# Mutating a nanobody against a polyketide cyclase

The target is a polyketide cyclase from Actinomycetes, possibly one domain of the full protein. Its site is a largely hydrophobic surface where a helical stretch meets neighboring loops and strands.

Target sequence: MHLFECEAIFEAEPAAVWAVWTDVARWHEWDVSKEIARLDGPFQPGVSGWAKQRGTLGGSFTITVVEAGRRWVTECPMPMGKVIFDHVLEPVAGGRVRVVKKVDVEGGSAPLLRLLAPRMRREITESLAALESQVS

Starting nanobody: EVQLVESGGGLVQPGGSLRLSCAASGGTSKFYLVGWFRQAPGKEREFVAAILSSTGDTAYADSVKGRFTISADNSKNTAYLQMNSLKPEDTAVYYCAKSRGYLNFDWGQGTLVTVSS

Numbering runs sequentially along each chain, without an antibody scheme. Every structure and binding effect described here is predicted by computation, not measured. Each trial mutates the best design so far and is compared with it.

Initially, the binder's framework residues F37, R45, F47 and W107 cover target P79, M80, P111 and L112. Its CDR1 and CDR2 loops face the helix, while CDR3 reaches from the target's L57 loop to E123.

## A to Y at position 50, D to W at position 106

What follows from adding aromatic rings to CDR2 and CDR3? A large predicted loss. Binder A50 grazes target L112 and L115, and D106 grazes target L57. With the rings, no reliable complex emerges, so crowding is only a guess.

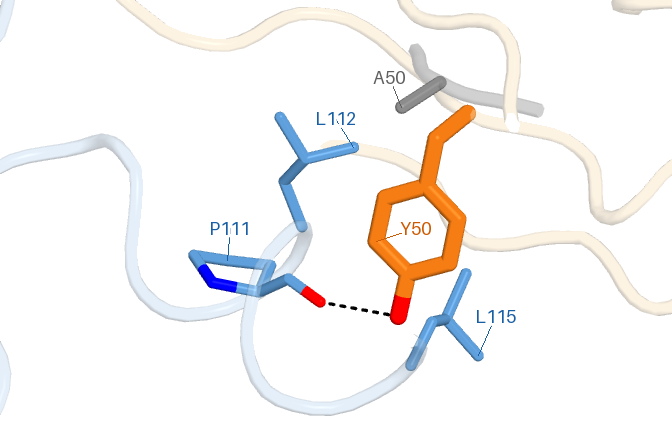
A to Y at position 50 near target P111, L112 and L115, with old side chains gray, new ones orange and target residues blue. Each close-up shows one of several predicted models, with close polar atoms joined by dashes; some don't hold up in repeat predictions, and the text doesn't count them.

## L to A at position 33, G to D at position 101

How does the binder fare with a trimmed CDR1 side chain and an acid in CDR3? Predicted binding is essentially unchanged, so the starting design stays. A33 gives up most of the packing on target L112 and L116, while D101, unlike glycine, rests on target T56 and hydrogen-bonds to the L57 backbone. These effects may cancel.

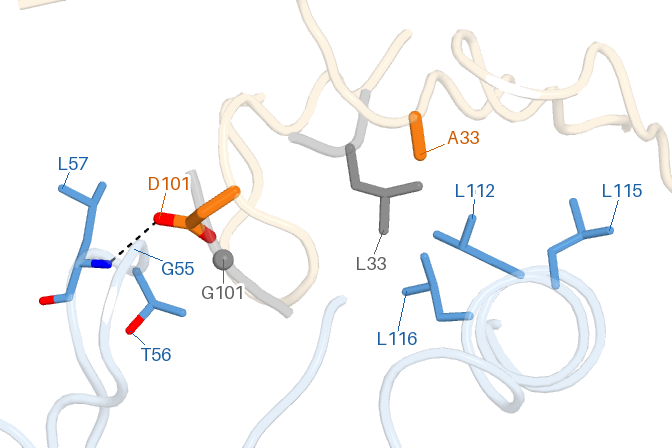
A33 and D101 with target T56, L57, L112 and L116.

## Y to L at position 32, F to Y at position 105

What about removing a ring from CDR1 and adding a hydroxyl in CDR3? This brings a predicted gain, and both mutations carry forward. L32 packs against target L116 and R119, where tyrosine only brushed R119. Y105 keeps target P79 and trades M78 for L112. Either could contribute.

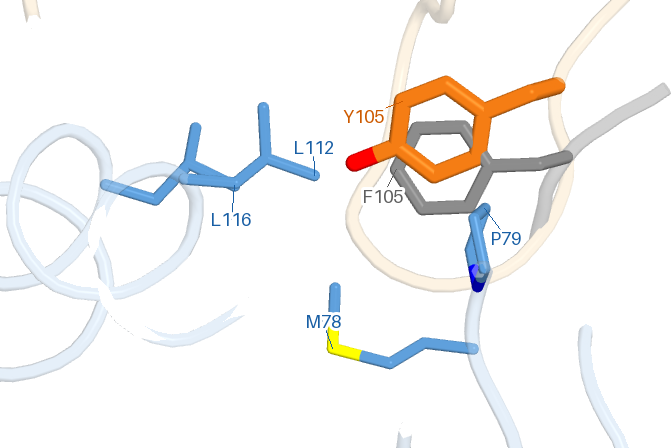
Y105 with target M78, P79 and L112.

## I to V at position 51, D to F at position 57, L to I at position 103

How do these hydrophobic substitutions in CDR2 and CDR3 fare? They give a predicted loss. Binder positions 51 and 57 remain marginal to target L115, and I103 adds target G59 and M78 to leucine's C76 contact. The contacts do not explain the decline.

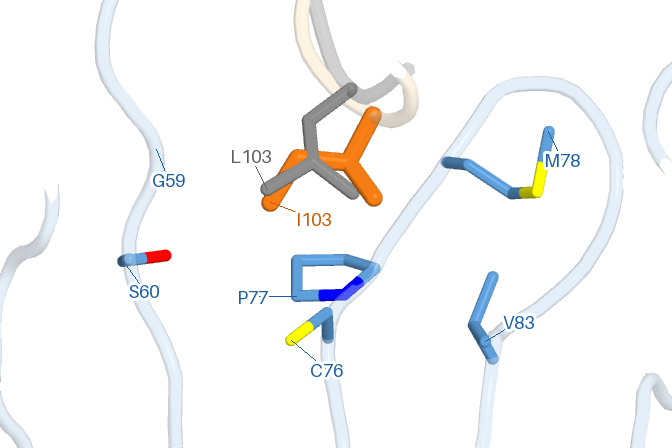
I103 with target G59, C76 and M78.

## I to F at position 51, L to Y at position 103

What if aromatics occupy these CDR2 and CDR3 positions? The prediction hardly moves, and neither is kept. Y103 reaches beyond target C76 to M78 and V83, suggesting room for a ring. F51 still only skims target L115, and binder L33 loses target L116.

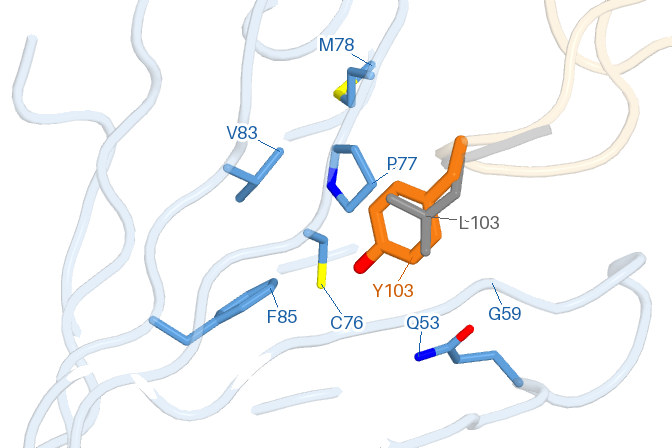
Y103 with target C76, M78 and V83.

## L to A at position 33, S to D at position 54, G to D at position 101

What happens when the earlier pair returns with a CDR2 acid? The result is a predicted gain, and all three are kept. A33 again sheds packing, D101 again bonds to target L57's backbone, and binder Y102 gains a hydrogen bond to target M120's backbone. D54 edges toward target R119, where serine had no steady contact. Opposite charges may help, but positions 32 and 105 have also changed since the pair's earlier trial.

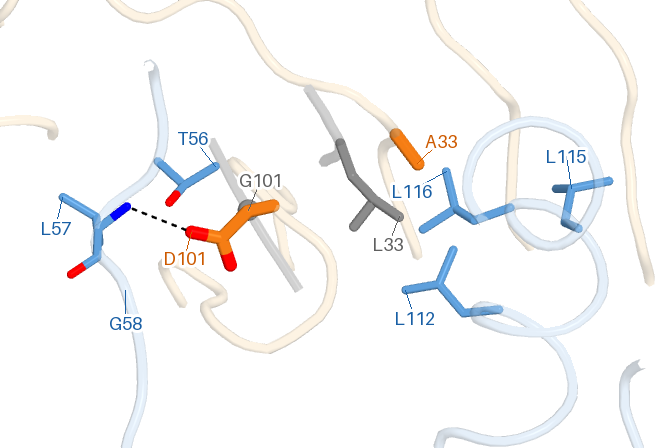
A33 and D101 with target T56, L57 and L112.

## N to L at position 104, Y to F at position 105

How does CDR3 respond to losing polar groups? With a large predicted loss. L104 still touches target L57 but lacks asparagine's hydrogen bond to the G58 backbone, and binder D101 switches its bond from target L57 to T56. F105 exchanges target S109 for M78. Since the starting design accommodates F105, position 104 is the likelier cause.

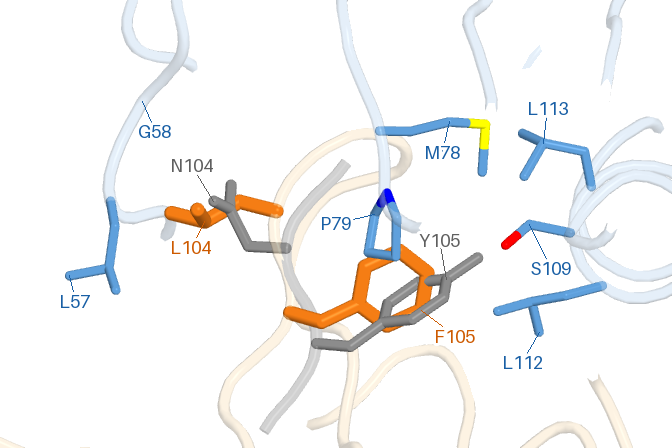
L104 and F105 with target L57, G58, M78 and S109.

## D to Y at position 54, S to R at position 99, Y to K at position 102

What comes of a ring in CDR2 and positive charges in CDR3? The predicted loss is large, with no dependable binding geometry. Binder D54 and S99 made only glancing contacts, whereas Y102 lay along target L116, R119, M120 and E123. Losing that ring, or adding positive charge near R119, could be responsible.

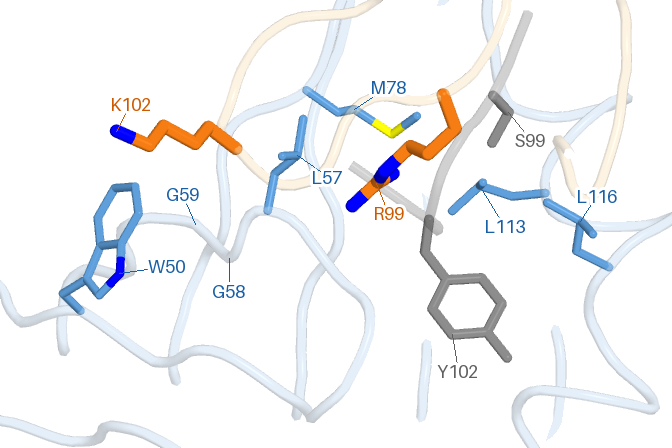
R99 and K102, laid onto the earlier pose, with target L57, M78 and L116.

## T to Q at position 58, Y to F at position 102

How do a longer CDR2 side chain and a missing CDR3 hydroxyl play out? They produce a predicted loss. Q58, like threonine, merely skims target L115. F102 preserves the helix packing but loses the hydrogen bonds to target E123 and the M120 backbone, suggesting that those bonds matter.

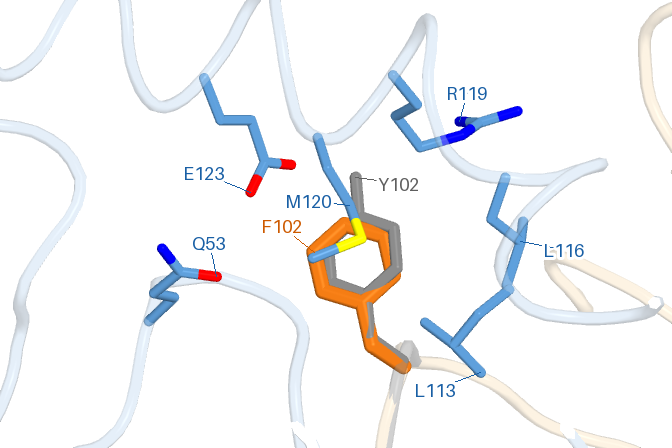
F102 with target L116, R119, M120 and E123.

## A to G at position 50, Y to G at position 102

What does glycine do in CDR2 and CDR3? A predicted loss follows. G50 retains alanine's faint contacts, but G102 only brushes target M78 and L116, probably leaving the helix poorly covered. Binder L103 and N104 also lose packing.

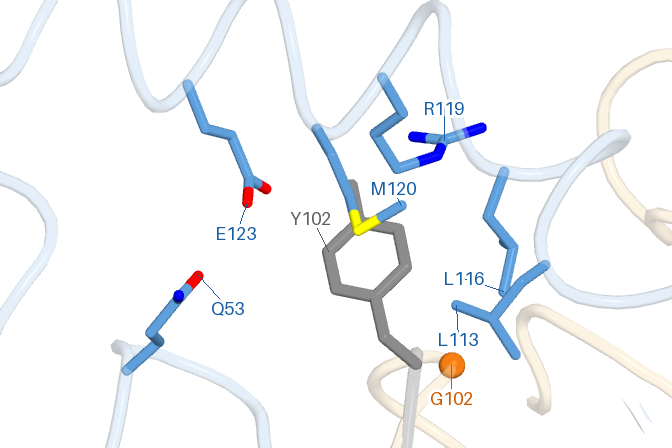
G102 with target L116, R119, M120 and E123.

## Y to E at position 102, Y to W at position 105

What if these CDR3 tyrosines become an acid and a larger ring? The outcome is a predicted loss. E102 still touches target L116 and M120 but replaces hydrogen bonding with likely repulsion from E123. W105 keeps target P79 and L112 while losing S109.

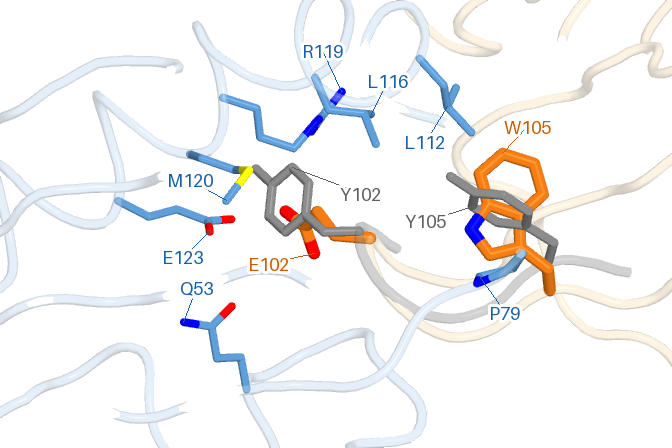
E102 and W105 with target P79, L112, M120 and E123.

## N to S at position 104, Y to N at position 105

How do smaller polar residues fare in CDR3? They yield a predicted loss. S104 lacks the bond to target G58, and N105 abandons target P79, S109 and L112, only grazing M78. Binder D101 and Y102 lose contacts too, suggesting a loosened loop.

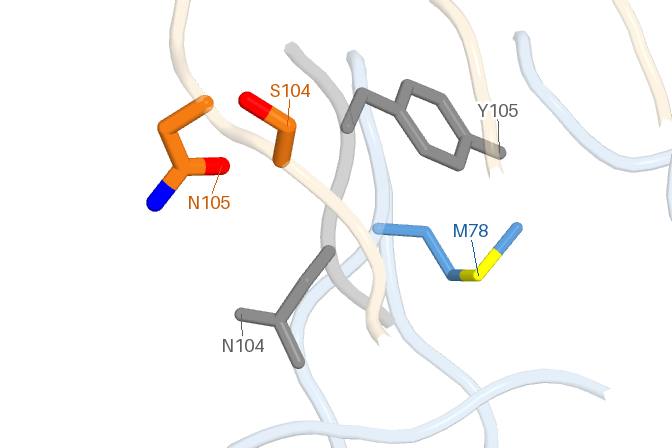
S104 and N105 with target M78, the old binder laid onto the new pose.

## L to W at position 32, D to V at position 101, Y to F at position 102

What results from a bulkier CDR1 and a greasier CDR3? A large predicted loss, along with a shifted pose. W32 keeps target R119 but loses L116. V101 leaves the target's L57 loop for M120 and E123, and F102 slides toward F85 and I124. Without their hydrogen bonds, these residues may no longer hold CDR3 in place.

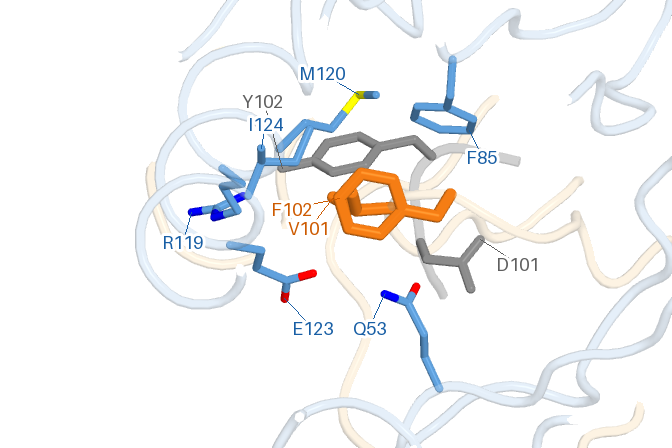
V101 and F102 with target F85, M120, E123 and I124, the old binder laid onto the new pose.

## L to F at position 52, A to Y at position 59, Y to V at position 105

What about enlarging CDR2 residues while shrinking one in CDR3? This gives a large predicted loss and no trustworthy complex. Binder L52 and A59 already sat against target L115, so rings may crowd it, while valine may cover less of target P79 and L112.

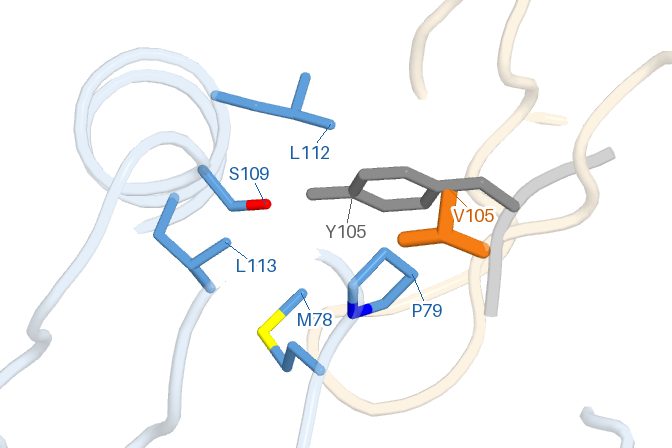
V105 with target P79, S109 and L112.

## L to R at position 32, L to S at position 103

How do a basic CDR1 residue and a small polar CDR3 residue fare? The predicted loss is large. R32 swaps packing on target L116 and R119 for probable repulsion from R119. S103 only brushes target C76 and its neighbors, and the backbone bonds from binder D101 and Y102 disappear.

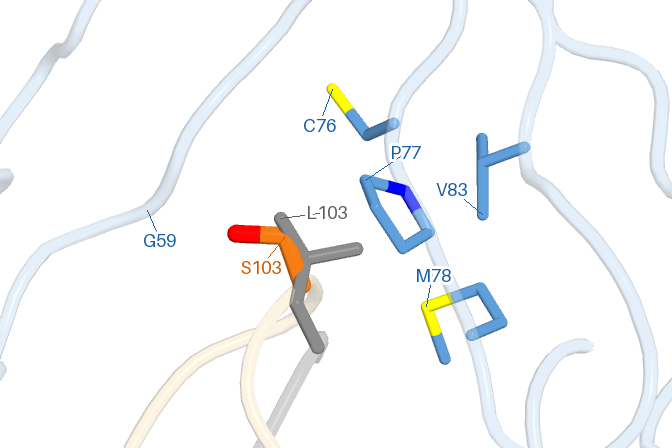
S103 with target G59, C76, P77 and M78.

## I to S at position 51, T to H at position 58

What effect do these CDR2 mutations have? Predicted binding stays about level, and neither is retained. Both positions only skim target L115 before and after, which may explain their tolerance.

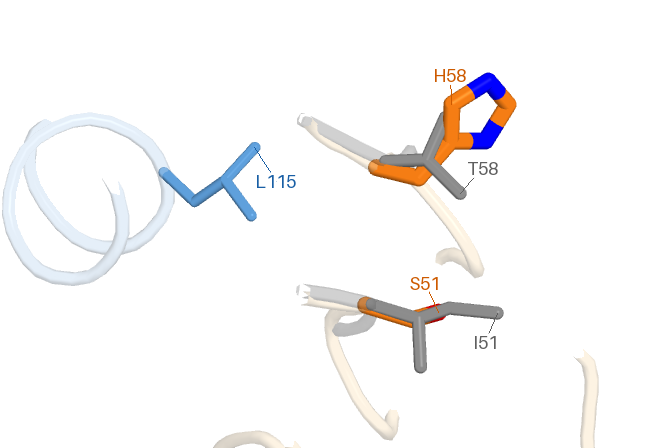
S51 and H58 with target L115.

## L to D at position 52, L to I at position 103

What happens with another CDR2 acid and isoleucine in CDR3? A predicted gain makes this the best design so far. D52 keeps target L115, gives up L116 and forms a salt bridge with R119. I103 moves from target C76 to M78, while binder A33, A50 and D54 pack more closely. The salt bridge is a plausible contributor, though no trial isolates it.

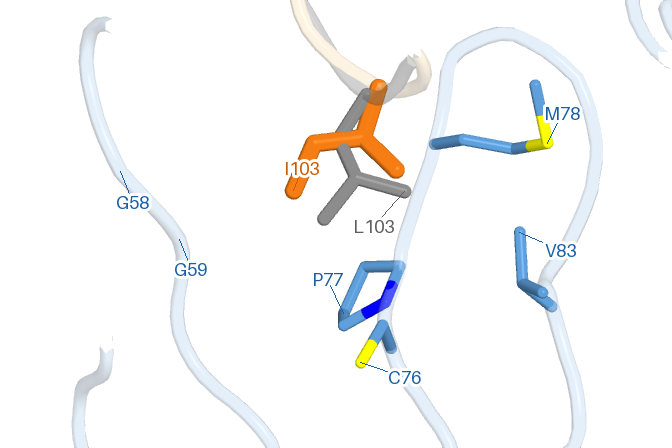
I103 with target C76, M78 and V83.

## I to Q at position 51, D to M at position 52

How does CDR2 fare with glutamine and methionine here? It takes a predicted loss. Q51 stays peripheral. M52 regains target L116 but forfeits the R119 salt bridge, and binder A33, A50 and D54 lose packing. Charge pairing seems more valuable here than hydrophobic contact.

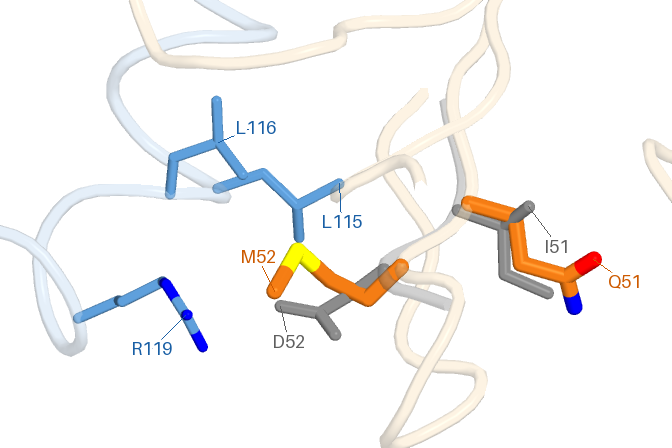
Q51 and M52 with target L115, L116 and R119.

## What this target wants from a binder

The overall best design carries L32, A33, D52, D54, D101, I103 and Y105. It shows a large predicted gain over the start, with a confidently modelled interface.

Final nanobody: EVQLVESGGGLVQPGGSLRLSCAASGGTSKFLAVGWFRQAPGKEREFVAAIDSDTGDTAYADSVKGRFTISADNSKNTAYLQMNSLKPEDTAVYYCAKSRDYINYDWGQGTLVTVSS

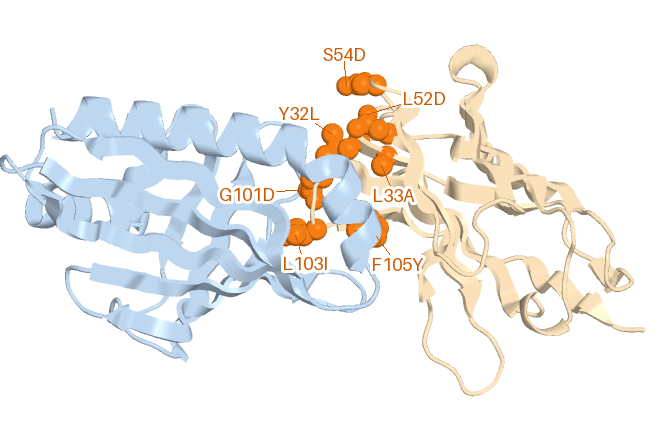
The final complex, with the target pale blue, the binder pale orange and side chains differing from the start as orange spheres.

Because the mutations came in groups, individual preferences are inferences. The predictions favor hydrophobic cover for target M78, P79, M80, L112 and L116, supplied by binder L32, I103, Y105 and the framework aromatics. They favor acids at binder positions 52 and 54, both forming salt bridges with target R119. In CDR3, they favor D101 and N104 bonding to the target's L57 and G58 backbone, and Y102 combining a ring against the helix with hydrogen bonds to M120 and E123.

Binder positions 51 and 58 appear more forgiving. The predictions argue against positive charge beside target R119, negative charge beside target E123, removing CDR3's hydrogen-bonding groups and, more tentatively, bulky rings at binder positions 50, 52 and 59.